# Mutating a nanobody against a JAB1/MPN/MOV34 metalloenzyme domain-containing protein

Target, a JAB1/MPN/MOV34 metalloenzyme domain-containing protein: MTNIATWVLKAVPGDCKSTIGHVVIESSTYNGVWKEIDQDKNMVIVGWYHSHPNIGIFLSGTDKRNMRLYHYKPYQIAIVIDPIQNLRGTFGWQNGKLKRLGDRSIIFGGDYKKYFHGNRKYGDKFSWENENIILKKVYISKDAVNTMEDHTRQGIPYEVGGLLIGRPSIIENEQ

Starting nanobody and first reference (both chains are numbered sequentially): EVQLVESGGGVVQPGGSLRLSCVASRISVSLNAMAWYRQTPGNQRDWLATIFVNGKLLYADSVKGRFTVSRDNAKNTVYLQMNSLRPEDTALYYCRDQDNAYWGQGTLVTVSS

A model of the two together, with the target as the first chain:
């Protein structure tokens, strides 16, 4: 059993087609994100976010299908924001099933550079195809939080979304 | 270690076609989004196309309609079919595991008379 953390370093607002309860992120957004992360070869897409103005925090059936199509790695997540009710939730893979992560698993305002400069046991690439992977922690940078909150607030009353850039790590100091 | 090995590059005349292959080891092309990039000297690598796990395809506008990505899960191989090649398609072509950020070594494509 391997415990991991997901570090969300940046949120990238997308050009989105919005329907009732659904957001489709356009290929131009993927292209822009892939160009950006090519400059840091340790960075990957770690998930996506979208807004649910005044309808609360959940993943619709279409949202779950979107996870299975585009965000299926054990470290990939969905962040859902309700900018009207001021609610937020994070969903991730737990034993192959999408689950809302508990509040204790989510750390806001983390400093990615300070963490990785002070902890050299993470960061090596390896196969994430291990079926015994447990996502324990999600660290969300201040910049990513601010970007998502600004974007989703400015998008009211429509659903908007985007992609999350960051890096997974292995948690070696287990309980 | 993960290895991605591209092949199929060569010299071809304008208007011609080539098919590139990327054979993967230690990862499954059926379980990872796979992509093609290209790079000319002095420039950043340009994203061309991605095939996601369930077969969803994304293409850069510059190659849409001319390039096609496919894969053969039994051979653990991803392909790039390049048609209607132009001199500006001359580049080093790379395969990438988009989910895990692994790169191949590249295969050279030269389009010239």
């Amino acid at each position: 059993m391997t415990n991991i953390a997901t570090w969300v370093l940046k949120a990238v607002p997308g050009d989105c087609k919005s329907t009732i309860g659904h957001v489709v992120i356009e290929s131009s957004t993927y292209n822009g994100v892939w160009k950006e992360i090519d400059q840091d070869k340790n960075m990957v897409i770690v998930g996506w976010y979208h807004s649910h103005p005044n309808i609360g925090i959940f993943l619709s059936g279409t949202d779950k299908r979107n996870m299975r199509l585009y965000h299926y790695k054990p470290y990939q997540i969905a962040i859902v924001i309700d900018p009207i009710q001021n609610l937020r939730g994070t969903f991730g893979w737990q034993n192959g099933k999408l689950k809302r992560l508990g509040d204790r698993s989510i750390i806001f305002g983390g400093d990615y550079k300070k963490y990785f400069h002070g902890n050299r046991k993470y960061g090596d690439k390896f196969s994430w195809e291990n079926e015994n992977i447990i996502l324990k922690k999600v660290y969300i940078s201040k910049d990513a939080v601010n970007t998502m909150e600004d974007h989703t607030r400015q998008g009211i009353p429509y659903e908007v979304g985007g992609l999350l850039i960051g890096r997974p790590s292995i948690i070696e100091n287990e309980q | 270690e993960v290895q991605l090995v591209e092949s199929g590059g060569g010299v071809v005349q304008p208007g011609g076609s080539l098919r590139l292959s990327c054979v993967a080891s230690r990862i499954s092309v059926s379980l990872n989004a796979m992509a093609w990039y290209r790079q000319t000297p002095g420039n950043q690598r340009d994203w061309l196309a991605t095939i996601f796990v369930n077969g969803k395809l994304l293409y850069a506008d510059s190659v849409k309609g001319r390039f096609t990505v496919s894969r053969d899960n039994a051979k653990n191989t991803v392909y790039l079919q390049m048609n209607s090649l132009r001199p500006e398609d001359t580049a080093l072509y790379y395969c990438r595991d988009q989910d895990n950020a692994y790169w191949g070594q590249g295969t050279l494509v030269t389009v010239s008379s």

Every structure and binding outcome here comes from computational prediction, not from measurement.

## V53L

Q: The binder's V53, in CDR2, rests against Y72 in a target loop. If you try V53L, what outcome for binding do you anticipate?

A: A large predicted improvement, and this design becomes the reference. Leucine still meets target Y72. Binder W47 gains target S27, while some contacts elsewhere disappear. The longer side chain may seat the binder differently, but the contacts do not clearly explain the gain.

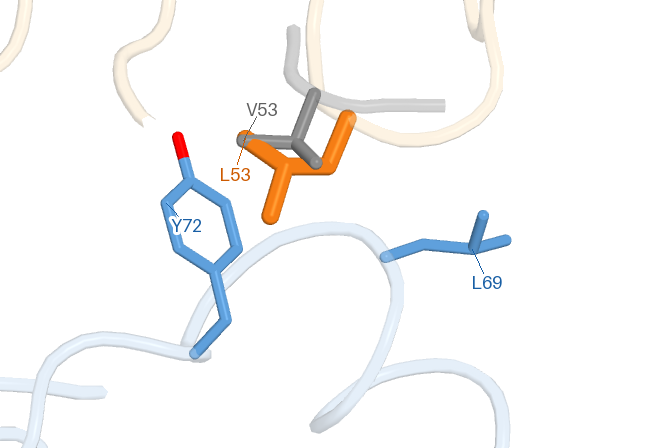
V53L near target L69 and Y72, with the old side chain gray, the new one orange and target residues blue. In every panel, a dashed line is a polar contact in that particular model; the text counts only contacts that most of the models share.

## L58Q

Q: The binder's L58, in CDR2, lies against the target's helical residues S27 and Y30. Does L58Q represent an improvement?

A: No, a large predicted regression, so the reference stays. Glutamine keeps only target Y30, the binder shifts, and its T50 and F52 lose target W34. A polar amide probably suits this aromatic patch less well than leucine does.

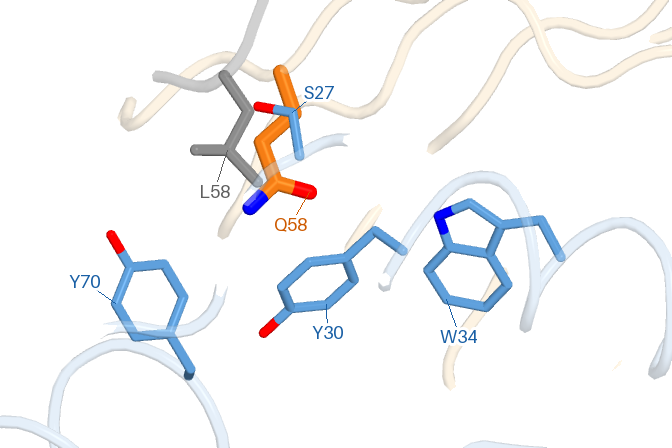
L58Q with target S27, Y30, W34 and Y70.

## D99I

Q: In CDR3, the binder's D99 hydrogen-bonds to target Y72 and forms a salt bridge with target K73. If we introduce D99I, should we expect the binder to improve?

A: No, expect a steep decline. The binder can no longer be placed reliably on the target. Isoleucine has neither a charge nor a side-chain hydrogen-bonding group, so losing those polar links is the likely cause.

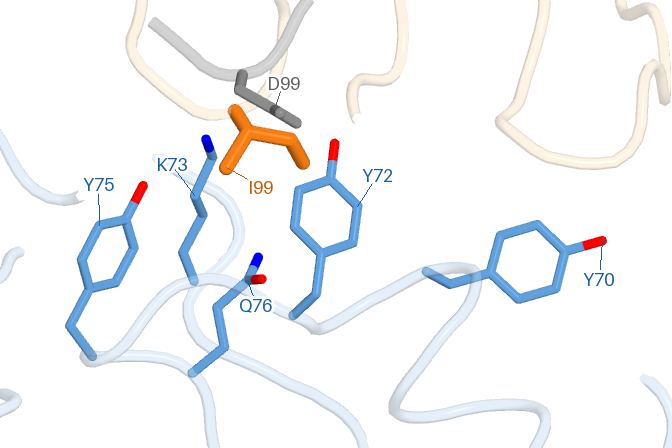
D99I with target Y70, Y72, K73, Y75 and Q76.

## Q98F

Q: The binder's Q98, also in CDR3, leans on W34 in a target helix. Is Q98F worth pursuing for binding?

A: No, it is predicted to bind much worse. Phenylalanine meets target Y30 and I45 instead, and in the shifted pose binder T50 and F52 lose target W34. The bulky ring seems to disrupt the packing around that tryptophan.

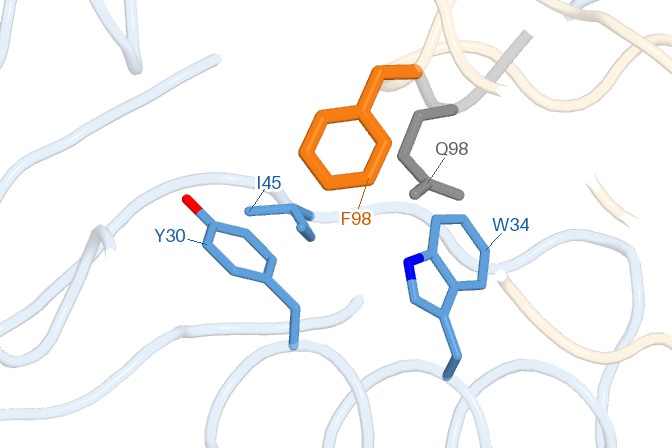
Q98F with target Y30, W34 and I45.

## L53F

Q: The reference's L53 sits against target Y72. What do you anticipate from L53F?

A: A large decline in predicted binding. F53 stays on target Y72 and adds a backbone hydrogen bond to it. Binder F52 also reaches that tyrosine, and binder N54 bonds to the backbone of target R68. These added contacts leave the decline unexplained.

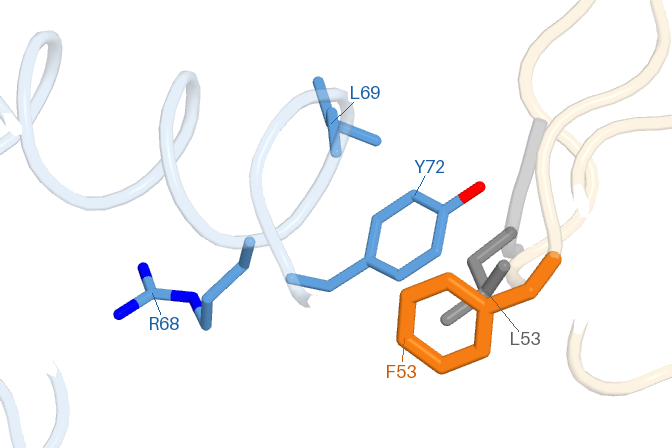
L53F with target R68, L69 and Y72.

## N32D

Q: In CDR1, the binder's N32 hydrogen-bonds to target K73 and E129. Does N32D improve binding?

A: No, it is a predicted regression. Aspartate forms a salt bridge with target K73 but loses the bond to E129. Unlike asparagine, its side chain cannot donate a hydrogen bond to that glutamate, and the like charges probably repel.

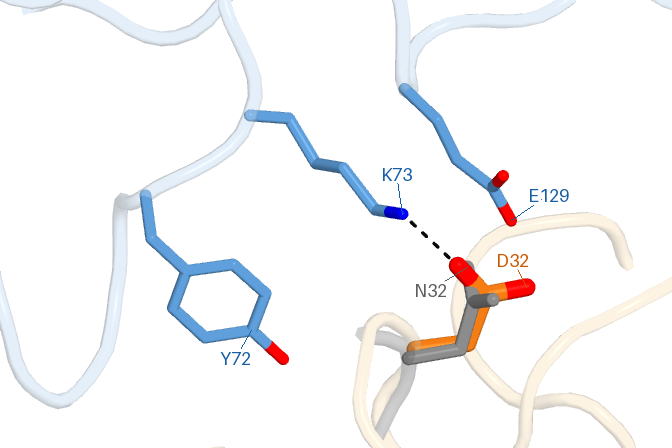
N32D with target Y72, K73 and E129.

## N32R/N54P/R96K

Q: Binder N32 bonds to target K73 and E129, N54 in CDR2 grazes target L69, and R96 in CDR3 forms a salt bridge with target D38. Should we expect N32R/N54P/R96K to improve the binder?

A: Yes, improvement is expected, and this design, which retains L53, becomes the reference. R32 forms a salt bridge with target E129, P54 settles against target L69, and K96 keeps the bridge to target D38. Binder F52 and L53 gain interactions with target Y72, while binder A33 and D99 lose their hydrogen bonds to it. Charge pairing and better nonpolar packing could both help, but no single mutation can take the credit.

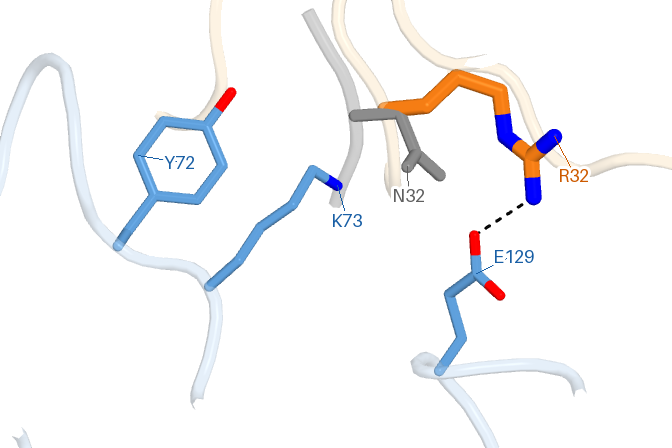
N32R with target Y72, K73 and E129.

## R32K/T50A/P54F

Q: Binder R32 now pairs with target E129, while in CDR2, T50 touches target W34 and P54 touches target L69. Is R32K/T50A/P54F worth pursuing?

A: No, modelled binding is much worse, and no dependable arrangement of the complex emerges. Alanine may leave a gap beside target W34, or phenylalanine may crowd target L69, but the effects of the three mutations cannot be separated.

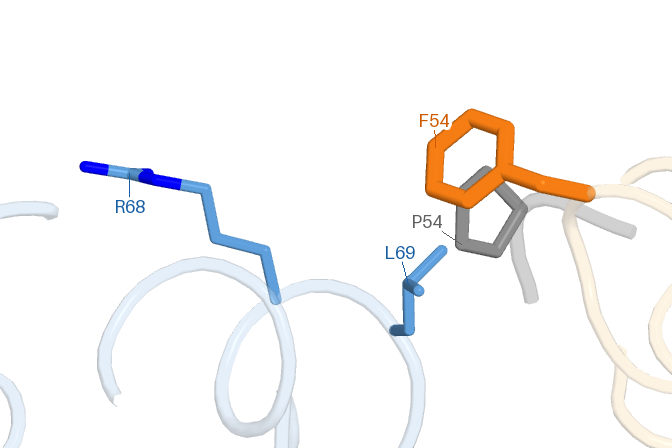
P54F with target R68 and L69.

## L31R

Q: The binder's L31, in CDR1, lies alongside target E129. If you try L31R, what outcome do you anticipate?

A: Essentially no change in predicted binding, so the reference keeps leucine. Arginine touches target E129 without forming a salt bridge. Placing opposite charges near each other does not guarantee a gain.

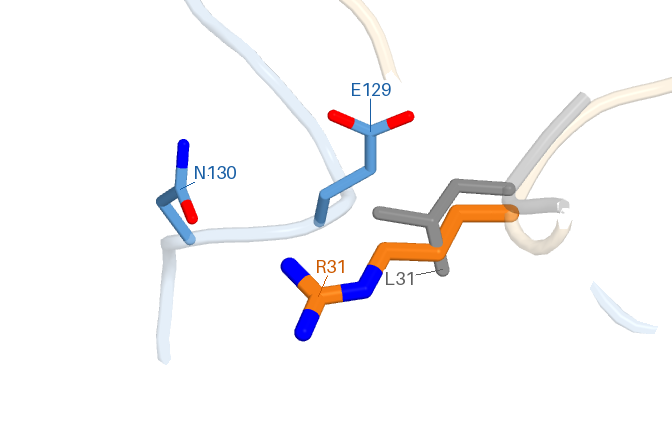
L31R with target E129 and N130.

## K96E

Q: The binder's K96 forms a salt bridge with D38 in a target helix. Does K96E represent an improvement?

A: No, a severe predicted regression, with the binder's position left uncertain. Reversing the charge probably turns attraction to target D38 into repulsion.

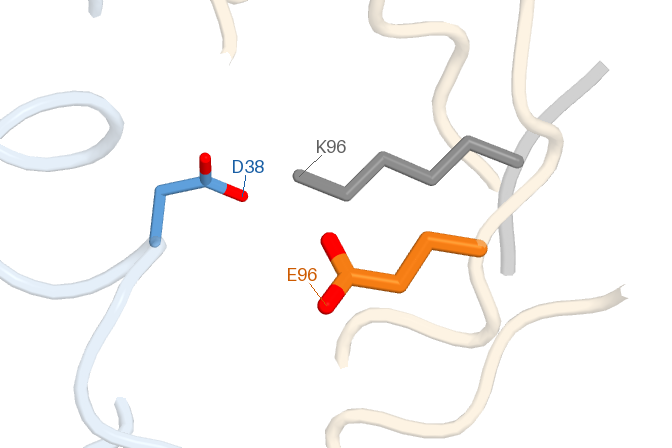
K96E with target D38.

## F52L

Q: The binder's F52, in CDR2, nestles among target Y30, W34, Y70 and Y72. If we introduce F52L, should we expect better binding?

A: No, expect a sharp decline. The prediction yields no trustworthy pose. Leucine is also hydrophobic, but it probably cannot span this aromatic cluster as the broad, flat ring does.

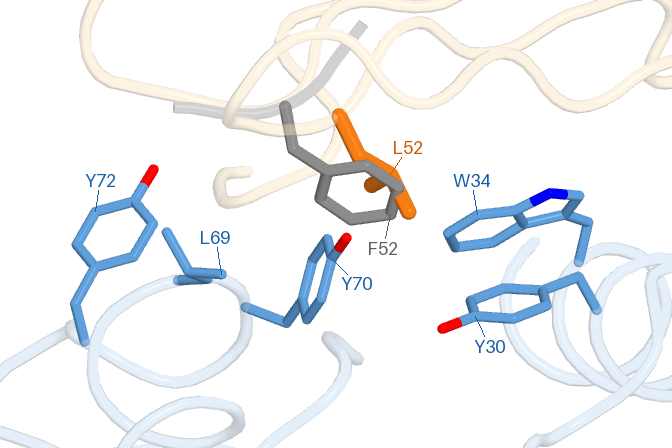
F52L with target Y30, W34, L69, Y70 and Y72.

## K96F

Q: Binder K96 offers a positive charge to target D38. Is the aromatic replacement K96F worth pursuing?

A: No, it is computed to bind far worse. Phenylalanine only brushes target I37, the binder moves, and its W47 and T50 lose target W34. As with glutamate, the missing salt bridge is a likely cause.

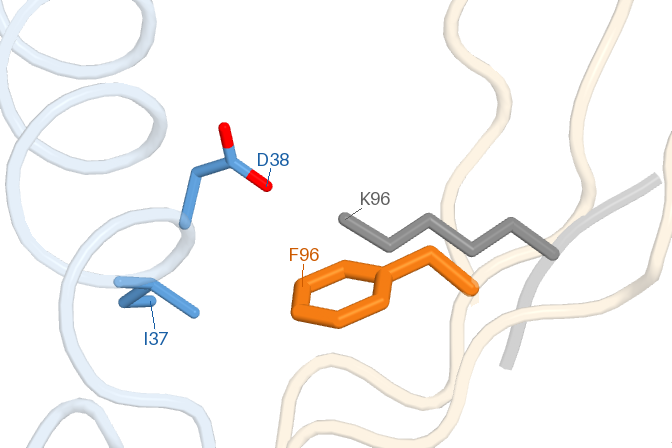
K96F with target I37 and D38.

## T50R

Q: The binder's small T50 is tucked against target W34. What outcome do you anticipate for T50R?

A: A large predicted decline. There is no reliable pose from which to read new contacts, but a long, charged arginine probably fits poorly in the space threonine occupies beside the tryptophan.

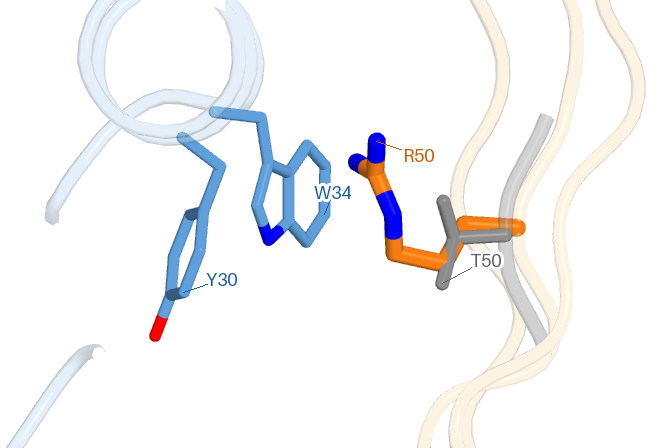
T50R laid onto the earlier design's pose, with target Y30 and W34.

## L53F/Q98V/A101R

Q: Binder L53 touches target Y72 and makes a backbone hydrogen bond to it, Q98 meets target W34, and A101 in CDR3 just reaches target D38. Does L53F/Q98V/A101R improve binding?

A: No, the prediction is a large regression. F53 and V98 preserve the old contacts, while R101 touches target K41 and hydrogen-bonds to the backbone of target I37, D40 and M43. The contacts do not account for the loss. L53F is a suspect because it fares badly alone in an earlier design, though the other mutations may contribute.

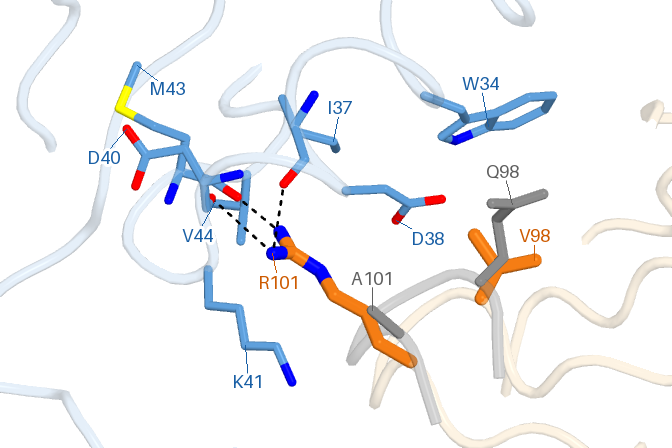
A101R and Q98V with target W34, I37, D38, D40, K41, M43 and V44.

## L53V

Q: Binder L53 holds target Y72 through packing and a backbone hydrogen bond. If we restore the starting residue with L53V, should we expect improvement?

A: Yes, improvement is expected, and this design becomes the reference. Valine keeps both interactions, so these contacts do not explain the gain. The preference is the reverse of that in the starting nanobody, which points to an influence of N32R/N54P/R96K. Perhaps the neighboring proline shapes CDR2 so that a shorter side chain fits better.

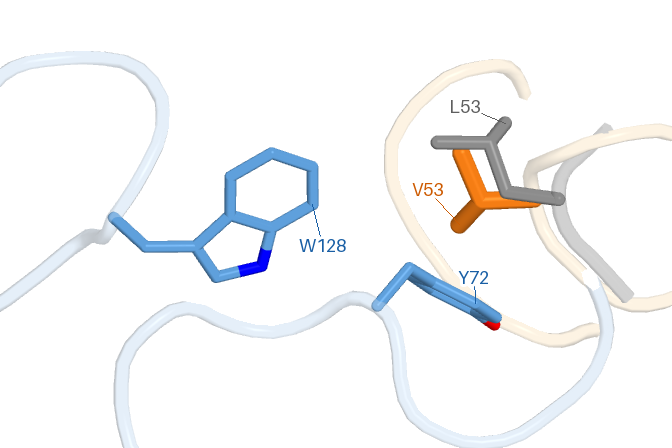
L53V with target Y72 and W128.

## R32H/Y59D/K96Y

Q: In this reference, binder R32 has no consistent target contact, Y59 in CDR2 skims target S27, and K96 pairs with target D38. Is R32H/Y59D/K96Y worth pursuing?

A: No, predicted binding is much weaker. H32 hydrogen-bonds to target D124 and the backbone of G123, D59 still skims target S27, and Y96 only grazes target I37 and M43. The pose shifts, and binder W47, T50 and F52 all lose contacts. Losing the salt bridge is a plausible cause, in line with K96E and K96F, although this design does not isolate it.

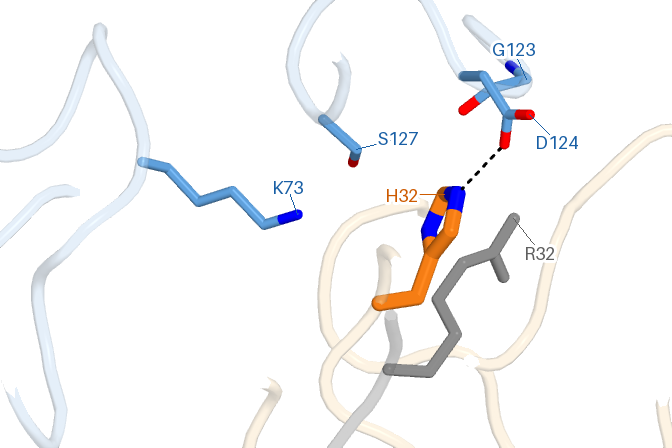
R32H with target K73, G123, D124 and S127.

## L31K

Q: Binder L31 still rests against target E129. What do you anticipate from L31K?

A: Essentially no predicted change, and the reference stays. Lysine, like arginine, keeps the contact without making a salt bridge. The hydrocarbon portion of any of these side chains may be enough here.

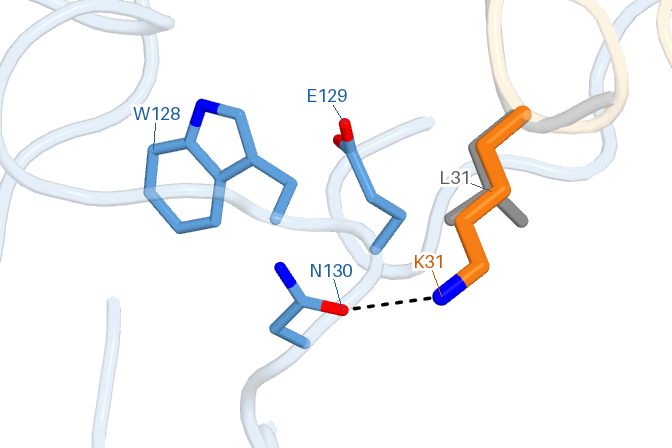
L31K with target W128, E129 and N130.

## L58F

Q: Binder L58 contacts target S27 and Y30. Does the larger hydrophobic side chain of L58F bring an improvement?

A: No, a predicted regression, so leucine stays. Phenylalanine keeps those contacts and adds target Y70, which leaves the loss without an obvious explanation. Taken with L58Q, it suggests that this position prefers a nonpolar side chain of moderate size.

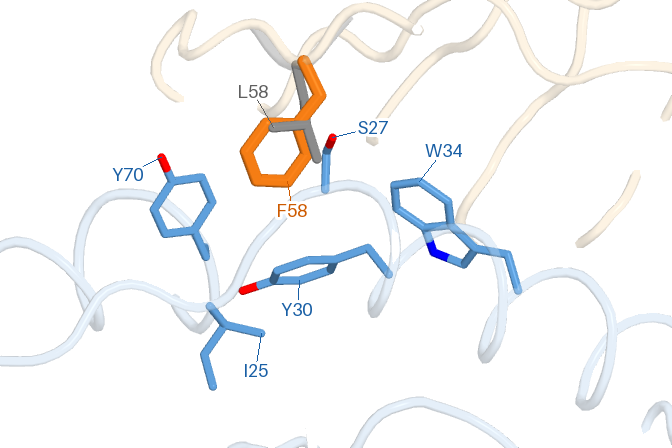
L58F with target I25, S27, Y30, W34 and Y70.

## The resulting design and what this target favors

The best design carries N32R/N54P/R96K, with position 53 back at valine, and is predicted to bind far better than the starting nanobody through a confidently modelled interface.

Its sequence is: EVQLVESGGGVVQPGGSLRLSCVASRISVSLRAMAWYRQTPGNQRDWLATIFVPGKLLYADSVKGRFTVSRDNAKNTVYLQMNSLRPEDTALYYCKDQDNAYWGQGTLVTVSS

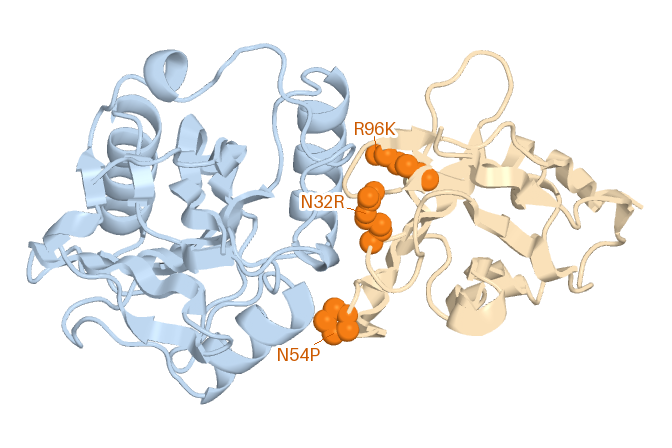
The whole final complex, with the target pale blue, the binder pale orange and side chains that differ from the start as orange spheres.

The predictions favor a close fit to the target's aromatic patch of Y30, W34, Y70 and Y72. On the binder, that means an aromatic ring at 52, a small threonine at 50, a slender glutamine at 98 and leucine at 58, with framework W47 alongside. Binder P54 covers target L69 and Y72, although its benefit is never tested alone. Position 53 favors an aliphatic side chain, with valine or leucine preferred according to the rest of the sequence.

They also favor a positive residue at binder 96 facing target D38, and aspartate at binder 99 facing target K73. Binder position 31 tolerates leucine, arginine or lysine. The role of binder R32 is uncertain, since it keeps no steady contact in the final model.

For predicted binding, avoid removing the charges at binder 96 and 99, placing an acid at 32, losing the ring at 52, making 58 polar, or putting bulky residues at 50, 53, 58 and 98. Extra contacts alone are a poor guide, since several designs gain them and are still predicted to bind worse.